Biochemist: The target is an S24 family peptidase from Lactobacillales.

Target sequence: MIPYQVEEEQSLSAGRGEAYTDEVGKDVVYWDKDIKHDRAIVIRGNSMEPDYHYGQIALIKYQGCVDINGDVYAVDDIDRGLAYIKSVYVEDDYIRLVSLNDDIDFEGNRLFPDILLPRDENTRIIGKVVEAFTPIEKNF

Starting minibinder sequence: MTELERRMAAFKEKYPEVMEKFIETYLNPNAPDKAKGKAELKKLVAKASPEDYEEFKEIFREVMAERQ

A model of the two together, with the target as the first chain:
Amino acid sequence: MIPYQVEEEQSLSAGRGEAYTDEVGKDVVYWDKDIKHDRAIVIRGNSMEPDYHYGQIALIKYQGCVDINGDVYAVDDIDRGLAYIKSVYVEDDYIRLVSLNDDIDFEGNRLFPDILLPRDENTRIIGKVVEAFTPIEKNF
Amino acid sequence: MTELERRMAAFKEKYPEVMEKFIETYLNPNAPDKAKGKAELKKLVAKASPEDYEEFKEIFREVMAERQ
């Protein structure tokens, strides 16, 4: 069993600096595969279902750009201090974050509409999600 | 405790079945019949006062925004 040091999903955002990092807790989970990665984070959303589930561990390999439109990346929305894991498209004026969960609410609106971020220094591509897994001995 | 958590707890005290159905239907990836759950949630929340119905919609929106 291979140990993985895991962080909360929002620890990916550079947001408010040291106060944010001082509050980041780390935990250890185990998996039988050994996957090269730079960050391991706990998924705290439902927007990427059915491919990714709340409480799964996403493995991120640092990469500063989107090399394949539609692939899944971790992105830092610096203005809002929020991080996202989404299918990402680089467009002429914007970076489009697309949620794979296309479900609707009971009033007919999409649960997770696309997010448009500026194509400038306030949108940081953190890296590619290279793997995700469900920890056997931990419920997040 | 966050403000959203406080509002959820207060609403759950008043409408436990609404909150239970919401969590099962929208937050449980293994829900066995989402269409049935959505229909049941709609019926349950329709029994709430107009003010409580609006409160539920705000809670719903904020929870799903956190689940981005």
């Amino acid at each position: 069993m291979i140990p993985y040091q895991v962080e909360e999903e929002q620890s990916l955002s550079a947001g408010r600096g040291e106060a944010y990092t001082d509050e980041v807790g780390k935990d250890v989970v185990y998996w039988d595969k050994d996957i090269k990665h730079d960050r391991a984070i706990v998924i705290r959303g439902n927007s990427m279902e059915p491919d990714y589930h709340y409480g799964q561990i996403a493995l991120i390999k640092y990469q500063g750009c989107v090399d394949i439109n539609g692939d899944v990346y971790a992105v830092d929305d610096i203005d809002r201090g929020l991080a996202y894991i989404k299918s990402v498209y680089v467009e002429d004026d914007y970076i489009r974050l697309v949620s794979l969960n296309d479900d609707i609410d009971f009033e007919g609106n999409r649960l997770f509409p696309d997010i448009l971020l500026p194509r400038d220094e306030n949108t940081r591509i953190i890296g590619k999600v290279v793997e995700a897994f469900t920890p056997i001995e931990k419920n997040f | 405790m966050t403000e959203l958590e406080r509002r959820m707890a207060a609403f759950k005290e008043k409408y436990p079945e609404v909150m239970e159905k919401f969590i099962e239907t929208y937050l449980n990836p293994n829900a066995p019949d989402k269409a049935k759950g959505k229909a049941e949630l709609k019926k349950l929340v329709a029994k709430a006062s107009p003010e409580d119905y609006e409160e539920f919609k705000e809670i719903f929106r904020e929870v799903m925004a956190e689940r981005q």

Structural biologist: All structures and outcomes here are computed, not measured, with each effect judged by comparing predicted interfaces.

Biochemist: The first trial is Y26V. Binder Y26 hydrogen-bonds to the backbone of target F106 and rests against target L111. What does valine do?

Structural biologist: The modelled interaction gets weaker, so the starting design remains the running best. The variant cannot be placed reliably on the target. Valine has no hydroxyl for that bond and is probably too short to reach L111.

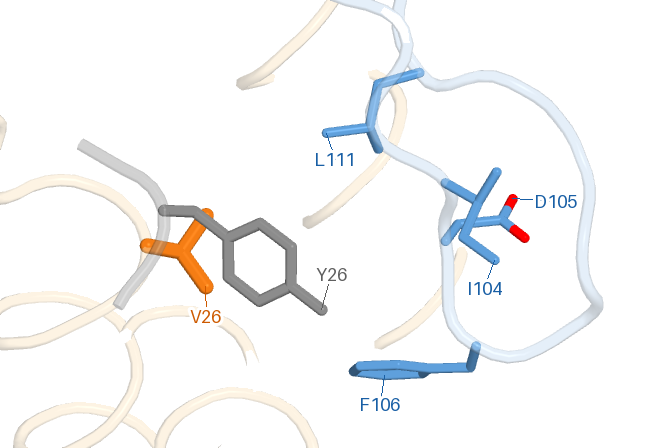
Y26V near target I104, D105, F106 and L111, with the old side chain gray, the new one orange and target residues blue. In every panel, a dashed line is a polar contact in that particular model; the text counts only contacts that most of the models share.

Biochemist: What about R67M? Binder R67 lies against target G45, N46, Y54 and F112. Its backbone bonds to those of target N46 and S47, and its side chain also hydrogen-bonds to N46.

Structural biologist: The modelled interaction gets stronger, and R67M is carried forward. Methionine gives up the side-chain bond but keeps the packing and backbone bonds, while the backbone of binder Y26 gains a bond to target N46. This partly aromatic patch probably suits a long, uncharged side chain.

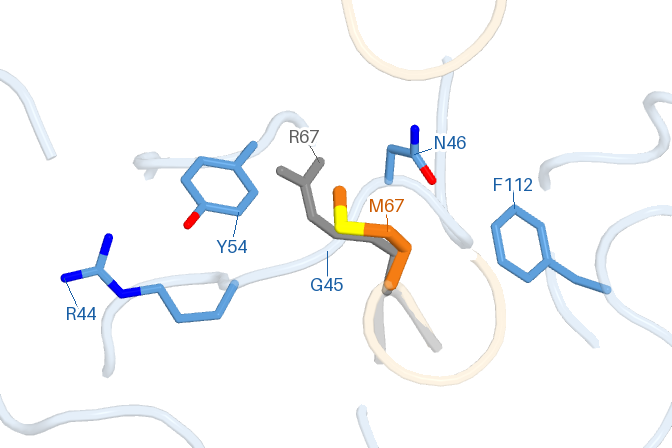
R67M beside target G45, N46, Y54 and F112.

Biochemist: Binder Q68 bonds through its backbone to target S47 and K86, and through its side chain to K86. How does Q68D fare?

Structural biologist: It weakens the modelled interaction, so glutamine stays. Aspartate retains the backbone bonds, forms a salt bridge with target K86 and touches target F112. Those contacts look favorable and do not explain the result.

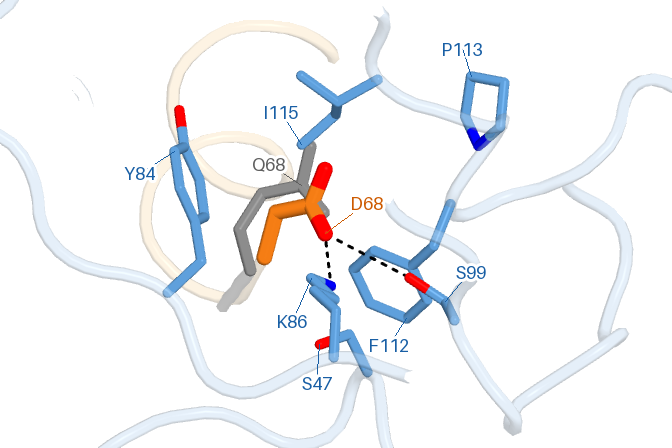
Q68D with target S47, K86 and F112.

Biochemist: Binder K57 only grazes target F106 and E107. What happens with K57R?

Structural biologist: The modelled interaction is essentially unchanged, and the running best keeps lysine. Arginine lies against target E107 and forms a salt bridge with it, and binder Y26 gains a bond to the backbone of target I104. The charge pair may only just repay the cost of shedding water.

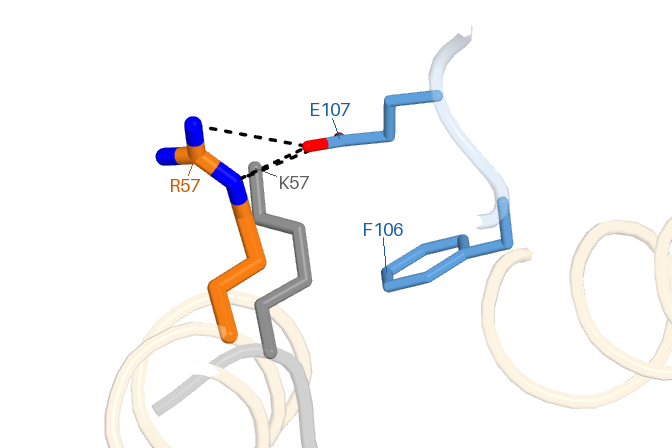
K57R near target F106 and E107.

Biochemist: Next is Y53F+F60D+E66A. Binder Y53 contacts target F106 and hydrogen-bonds to E107, binder F60 covers target D105, F106 and L111, and binder E66 brushes target R44.

Structural biologist: The modelled interaction becomes far weaker, and the set is dropped. No dependable arrangement of the complex emerges. I suspect F60D, which puts a negative charge beside target D105 and two hydrophobic side chains, but the trial cannot separate the substitutions.

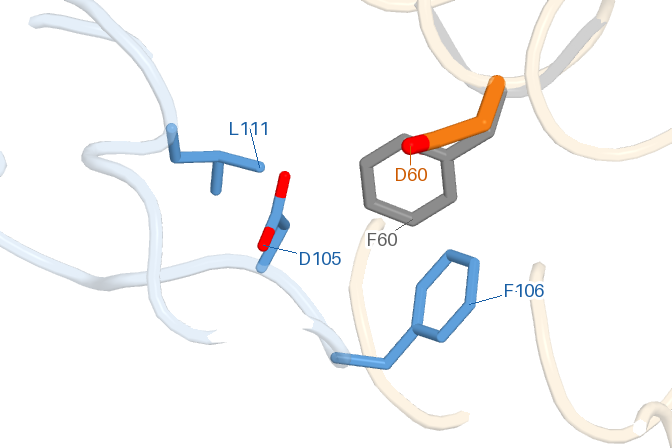
F60D laid onto the earlier design's pose, beside target D105, F106 and L111.

Biochemist: And Q68L, replacing the binder glutamine that bonds to target S47 and K86?

Structural biologist: That gives a much weaker modelled interaction, so Q68 remains. The binder's placement becomes uncertain. Leucine's side chain cannot hydrogen-bond to target K86, which may matter. Since aspartate also falls short, the position seems to prefer glutamine's reach and neutral polar tip.

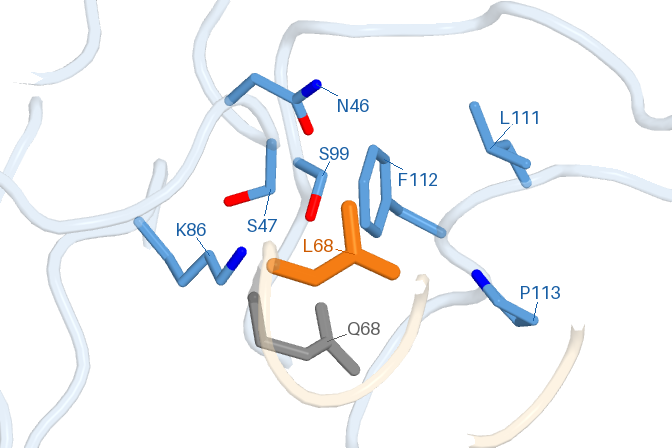
Q68L laid onto the earlier design's pose, near target S47, K86 and F112.

Biochemist: What does K34L+K42R+M67E do? Binder K34 forms a salt bridge with target D103, binder K42 skims target F106, and binder M67 occupies the patch around target Y54 and F112.

Structural biologist: It makes the modelled interaction far weaker, and none is kept. There is no trustworthy pose from which to read contacts. Losing the salt bridge and placing a carboxylate against aromatic rings are both plausible causes.

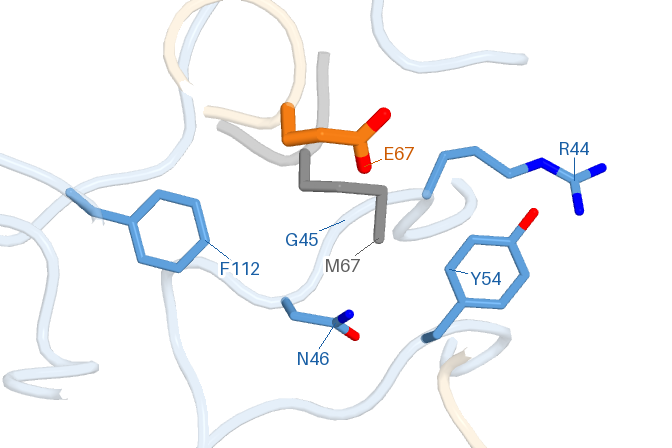
M67E with target G45, N46, Y54 and F112.

Biochemist: Then comes L41M+F56Y+F60W. All three original binder residues touch target F106, and F60 also meets target D105 and L111.

Structural biologist: The modelled interaction weakens, leaving the running best as it is. The binder shifts: W60 keeps the same partners, but M41 and Y56 have no consistent contact, and Y26 loses its hold on target D105, F106 and L111. Binder L27 now meets target Y54, and binder P29 meets target G55 and T134. The larger rings may no longer fit around target F106.

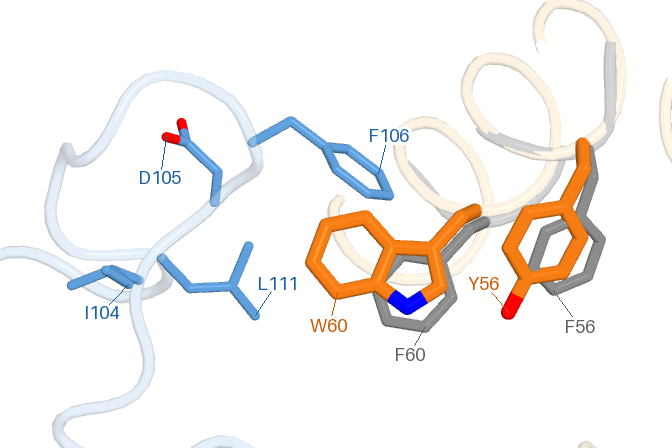
F60W and F56Y near target I104, D105, F106 and L111, with the old binder laid onto the new pose.

Biochemist: Binder L27 has no regular partner on the target. What comes of L27Y?

Structural biologist: A weaker modelled interaction, so leucine stays. Binder Y27 and P29 reach target Y54, binder K34 pairs with target E49, and binder K57 touches target F106. However, binder Y26 again lets go of target D105, F106 and L111. The added contacts seem to be worth less than those they displace.

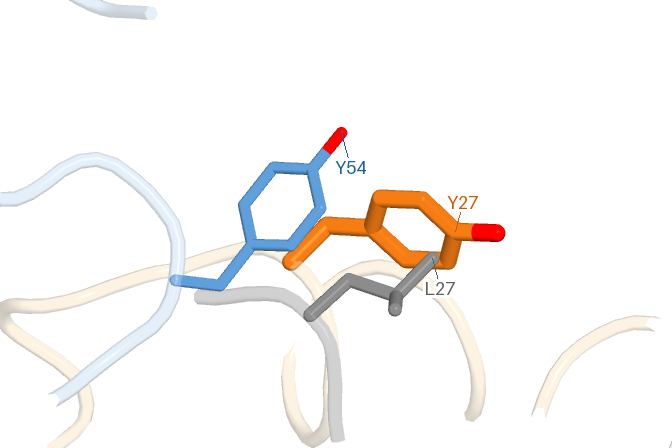
L27Y beside target Y54, with the old binder laid onto the new pose.

Biochemist: How about Y26F+L41M+E66Y? Binder Y26 bonds to target N46 and F106 and lies against D105 and L111. Binder L41 touches target F106, and binder E66 hardly reaches target R44.

Structural biologist: Together they weaken the modelled interaction and are discarded. Binder F26 keeps the packing without either hydrogen bond, M41 still touches target F106, and Y66 finds target L82. Binder M67 loses its packing against target G45 and N46 and its backbone bond to S47. The missing tyrosine hydroxyl may contribute, though it is not tested alone.

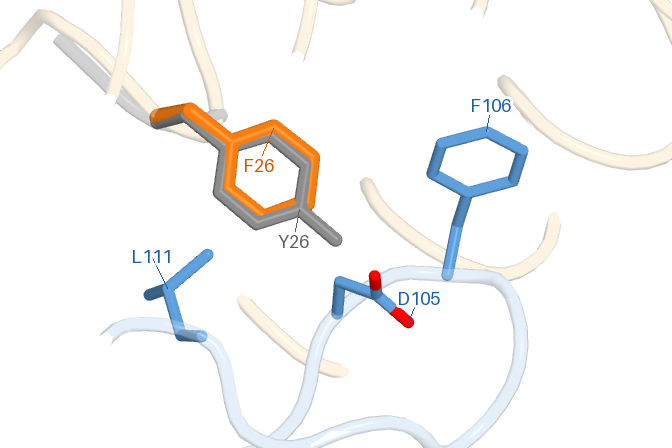
Y26F near target D105, F106 and L111, with the old binder laid onto the new pose.

Biochemist: Y53L replaces the binder tyrosine that leans on target F106 and bonds to target E107. What follows?

Structural biologist: The modelled interaction gets weaker, and Y53 is retained. Leucine makes no lasting contact with the target, presumably because it lacks both the ring's reach and the hydroxyl.

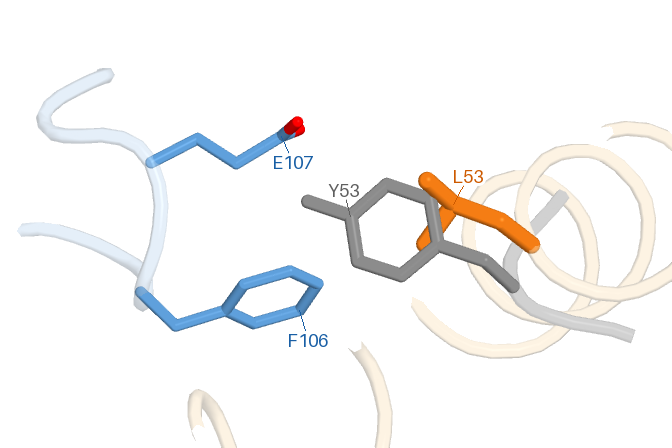
Y53L with target F106 and E107.

Biochemist: Binder K38 has a salt bridge to target D103 and a hydrogen bond to the backbone of target I104. What is the effect of K38A?

Structural biologist: It strengthens the modelled interaction and joins R67M in the running best. Alanine only brushes target D105 and F106, but binder Y26 now bonds to the I104 backbone, and binder K57 settles against target E107. Removing the long lysine may let this target loop sit better against the binder, outweighing the lost salt bridge.

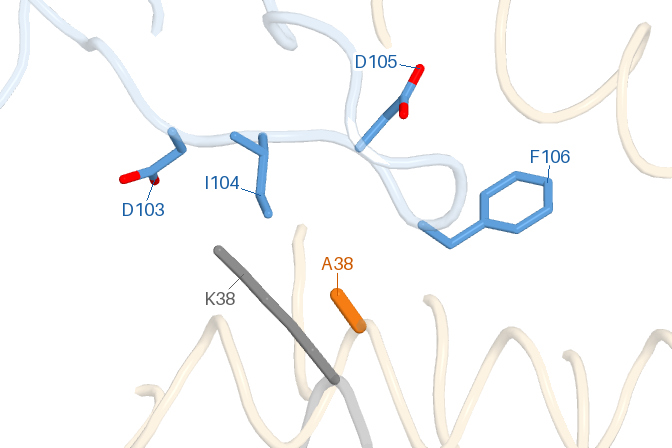
K38A beside target D103, I104, D105 and F106.

Biochemist: Now A38G+K42E+M67D. Binder A38 lightly touches target D105 and F106, binder K42 now rests on F106, and binder M67 lies against target G45, N46, Y54 and F112.

Structural biologist: The modelled interaction is much weaker, so these are set aside. Binder G38 grazes target F106 and E42 still rests on it, but D67 makes only glancing contact with target S47 and F112. Binder Y26 loses its bonds to target N46 and I104, and binder Y53 its bond to target E107. A short, charged aspartate probably cannot replace methionine's packing, though the other substitutions may share the blame.

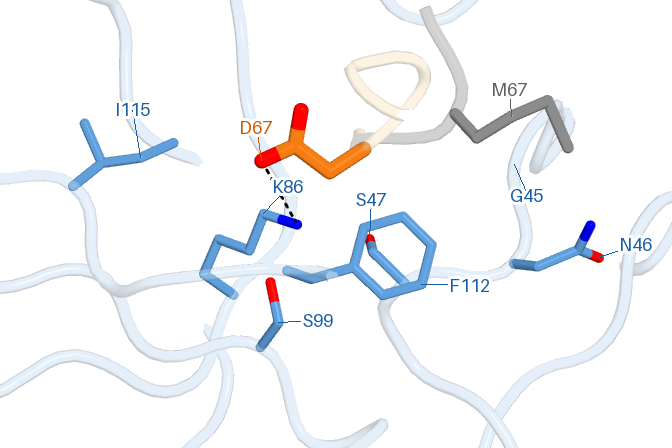
M67D near target G45, N46, S47 and F112.

Biochemist: What about L41I+V45S+Y53F? Each original binder residue contacts target F106, and Y53 also bonds to target E107.

Structural biologist: This weakens the modelled interaction greatly and is not kept. Binder I41 and F53 still touch target F106, and A38 joins them, but S45 loses contact and the bond from position 53 to target E107 disappears. Binder Y26 loses its bonds to target N46 and I104, and binder M67 leaves target G45. A thinner hydrophobic lining around F106 and the absent hydroxyl could both matter.

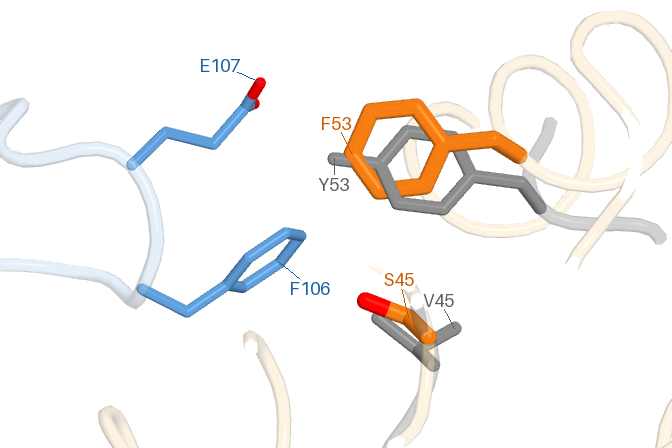
Y53F and V45S with target F106 and E107.

Biochemist: Binder F56 sits against target F106. What does F56Y do alone?

Structural biologist: The modelled interaction gets far weaker, so phenylalanine stays. Tyrosine still touches target F106, but binder L41 and V45 no longer do, and binder K57 stops packing against target E107. The added hydroxyl probably disturbs a snug, nonpolar pocket.

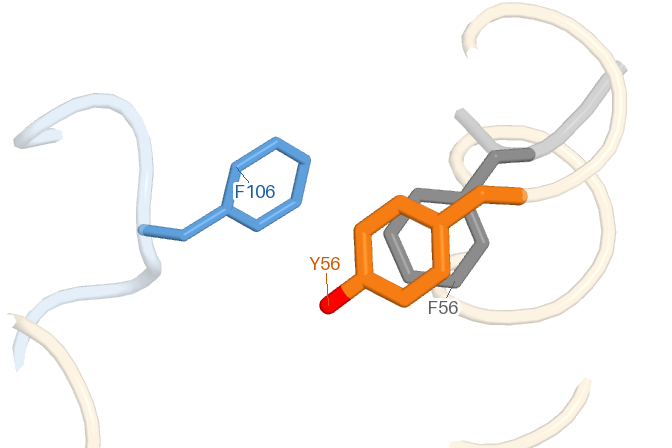
F56Y beside target F106.

Biochemist: And E24D+K57R+R61Y? Binder E24 and R61 make no consistent target contact, while binder K57 now lies against target E107 and forms a salt bridge with it.

Structural biologist: The modelled interaction grows stronger, and all three are carried forward. Binder Y61 hydrogen-bonds to target D105 and E107 and rests on D105. Binder R57 keeps lysine's contacts, D24 stays off the interface, and Q68 gains contact with target F112. R61Y seems the likeliest contributor, given its new bonds and the earlier neutral result for K57R, but no variant isolates it.

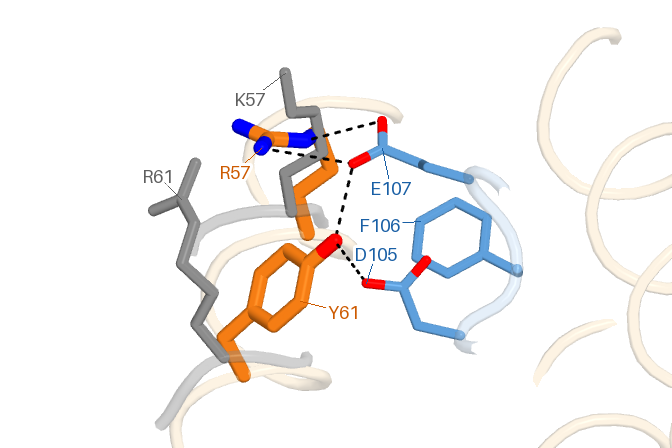
K57R and R61Y near target D105, F106 and E107.

Biochemist: Which design is best overall?

Structural biologist: The one carrying E24D+K38A+K57R+R61Y+R67M. Its modelled interaction is far stronger than the starting design's, and its interface is predicted with confidence.

Final sequence: MTELERRMAAFKEKYPEVMEKFIDTYLNPNAPDKAKGAAELKKLVAKASPEDYEEFREIFYEVMAEMQ

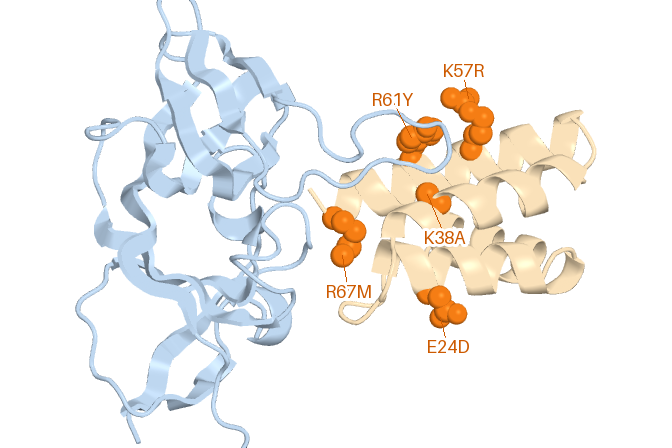
The final complex, with the target pale blue, the binder pale orange and side chains that differ from the start as orange spheres.

Biochemist: So what does this target want from a binder?

Structural biologist: The predictions favor a hydrophobic pocket for target F106, built from binder L41, V45, Y53, F56 and F60. Around it, they favor binder tyrosines that both pack and hydrogen-bond: Y26 to the backbone of target I104 and F106, Y53 to target E107, and probably Y61 to target D105 and E107. Positive side chains at binder positions 34 and 57 pair with target D103 and E107, while alanine does better than lysine at 38.

At the binder's C-terminal end, M64 covers target L111 and F112. The predictions favor methionine at 67 against target Y54 and F112, and glutamine at 68 for target K86.

They disfavor a hydroxyl at binder position 56, smaller aliphatic residues at 26 or 53, aspartate or leucine at 68, and new contacts that come at the expense of Y26. Acidic residues at 60 or 67 also look unfavorable, though that evidence comes only from combined substitutions.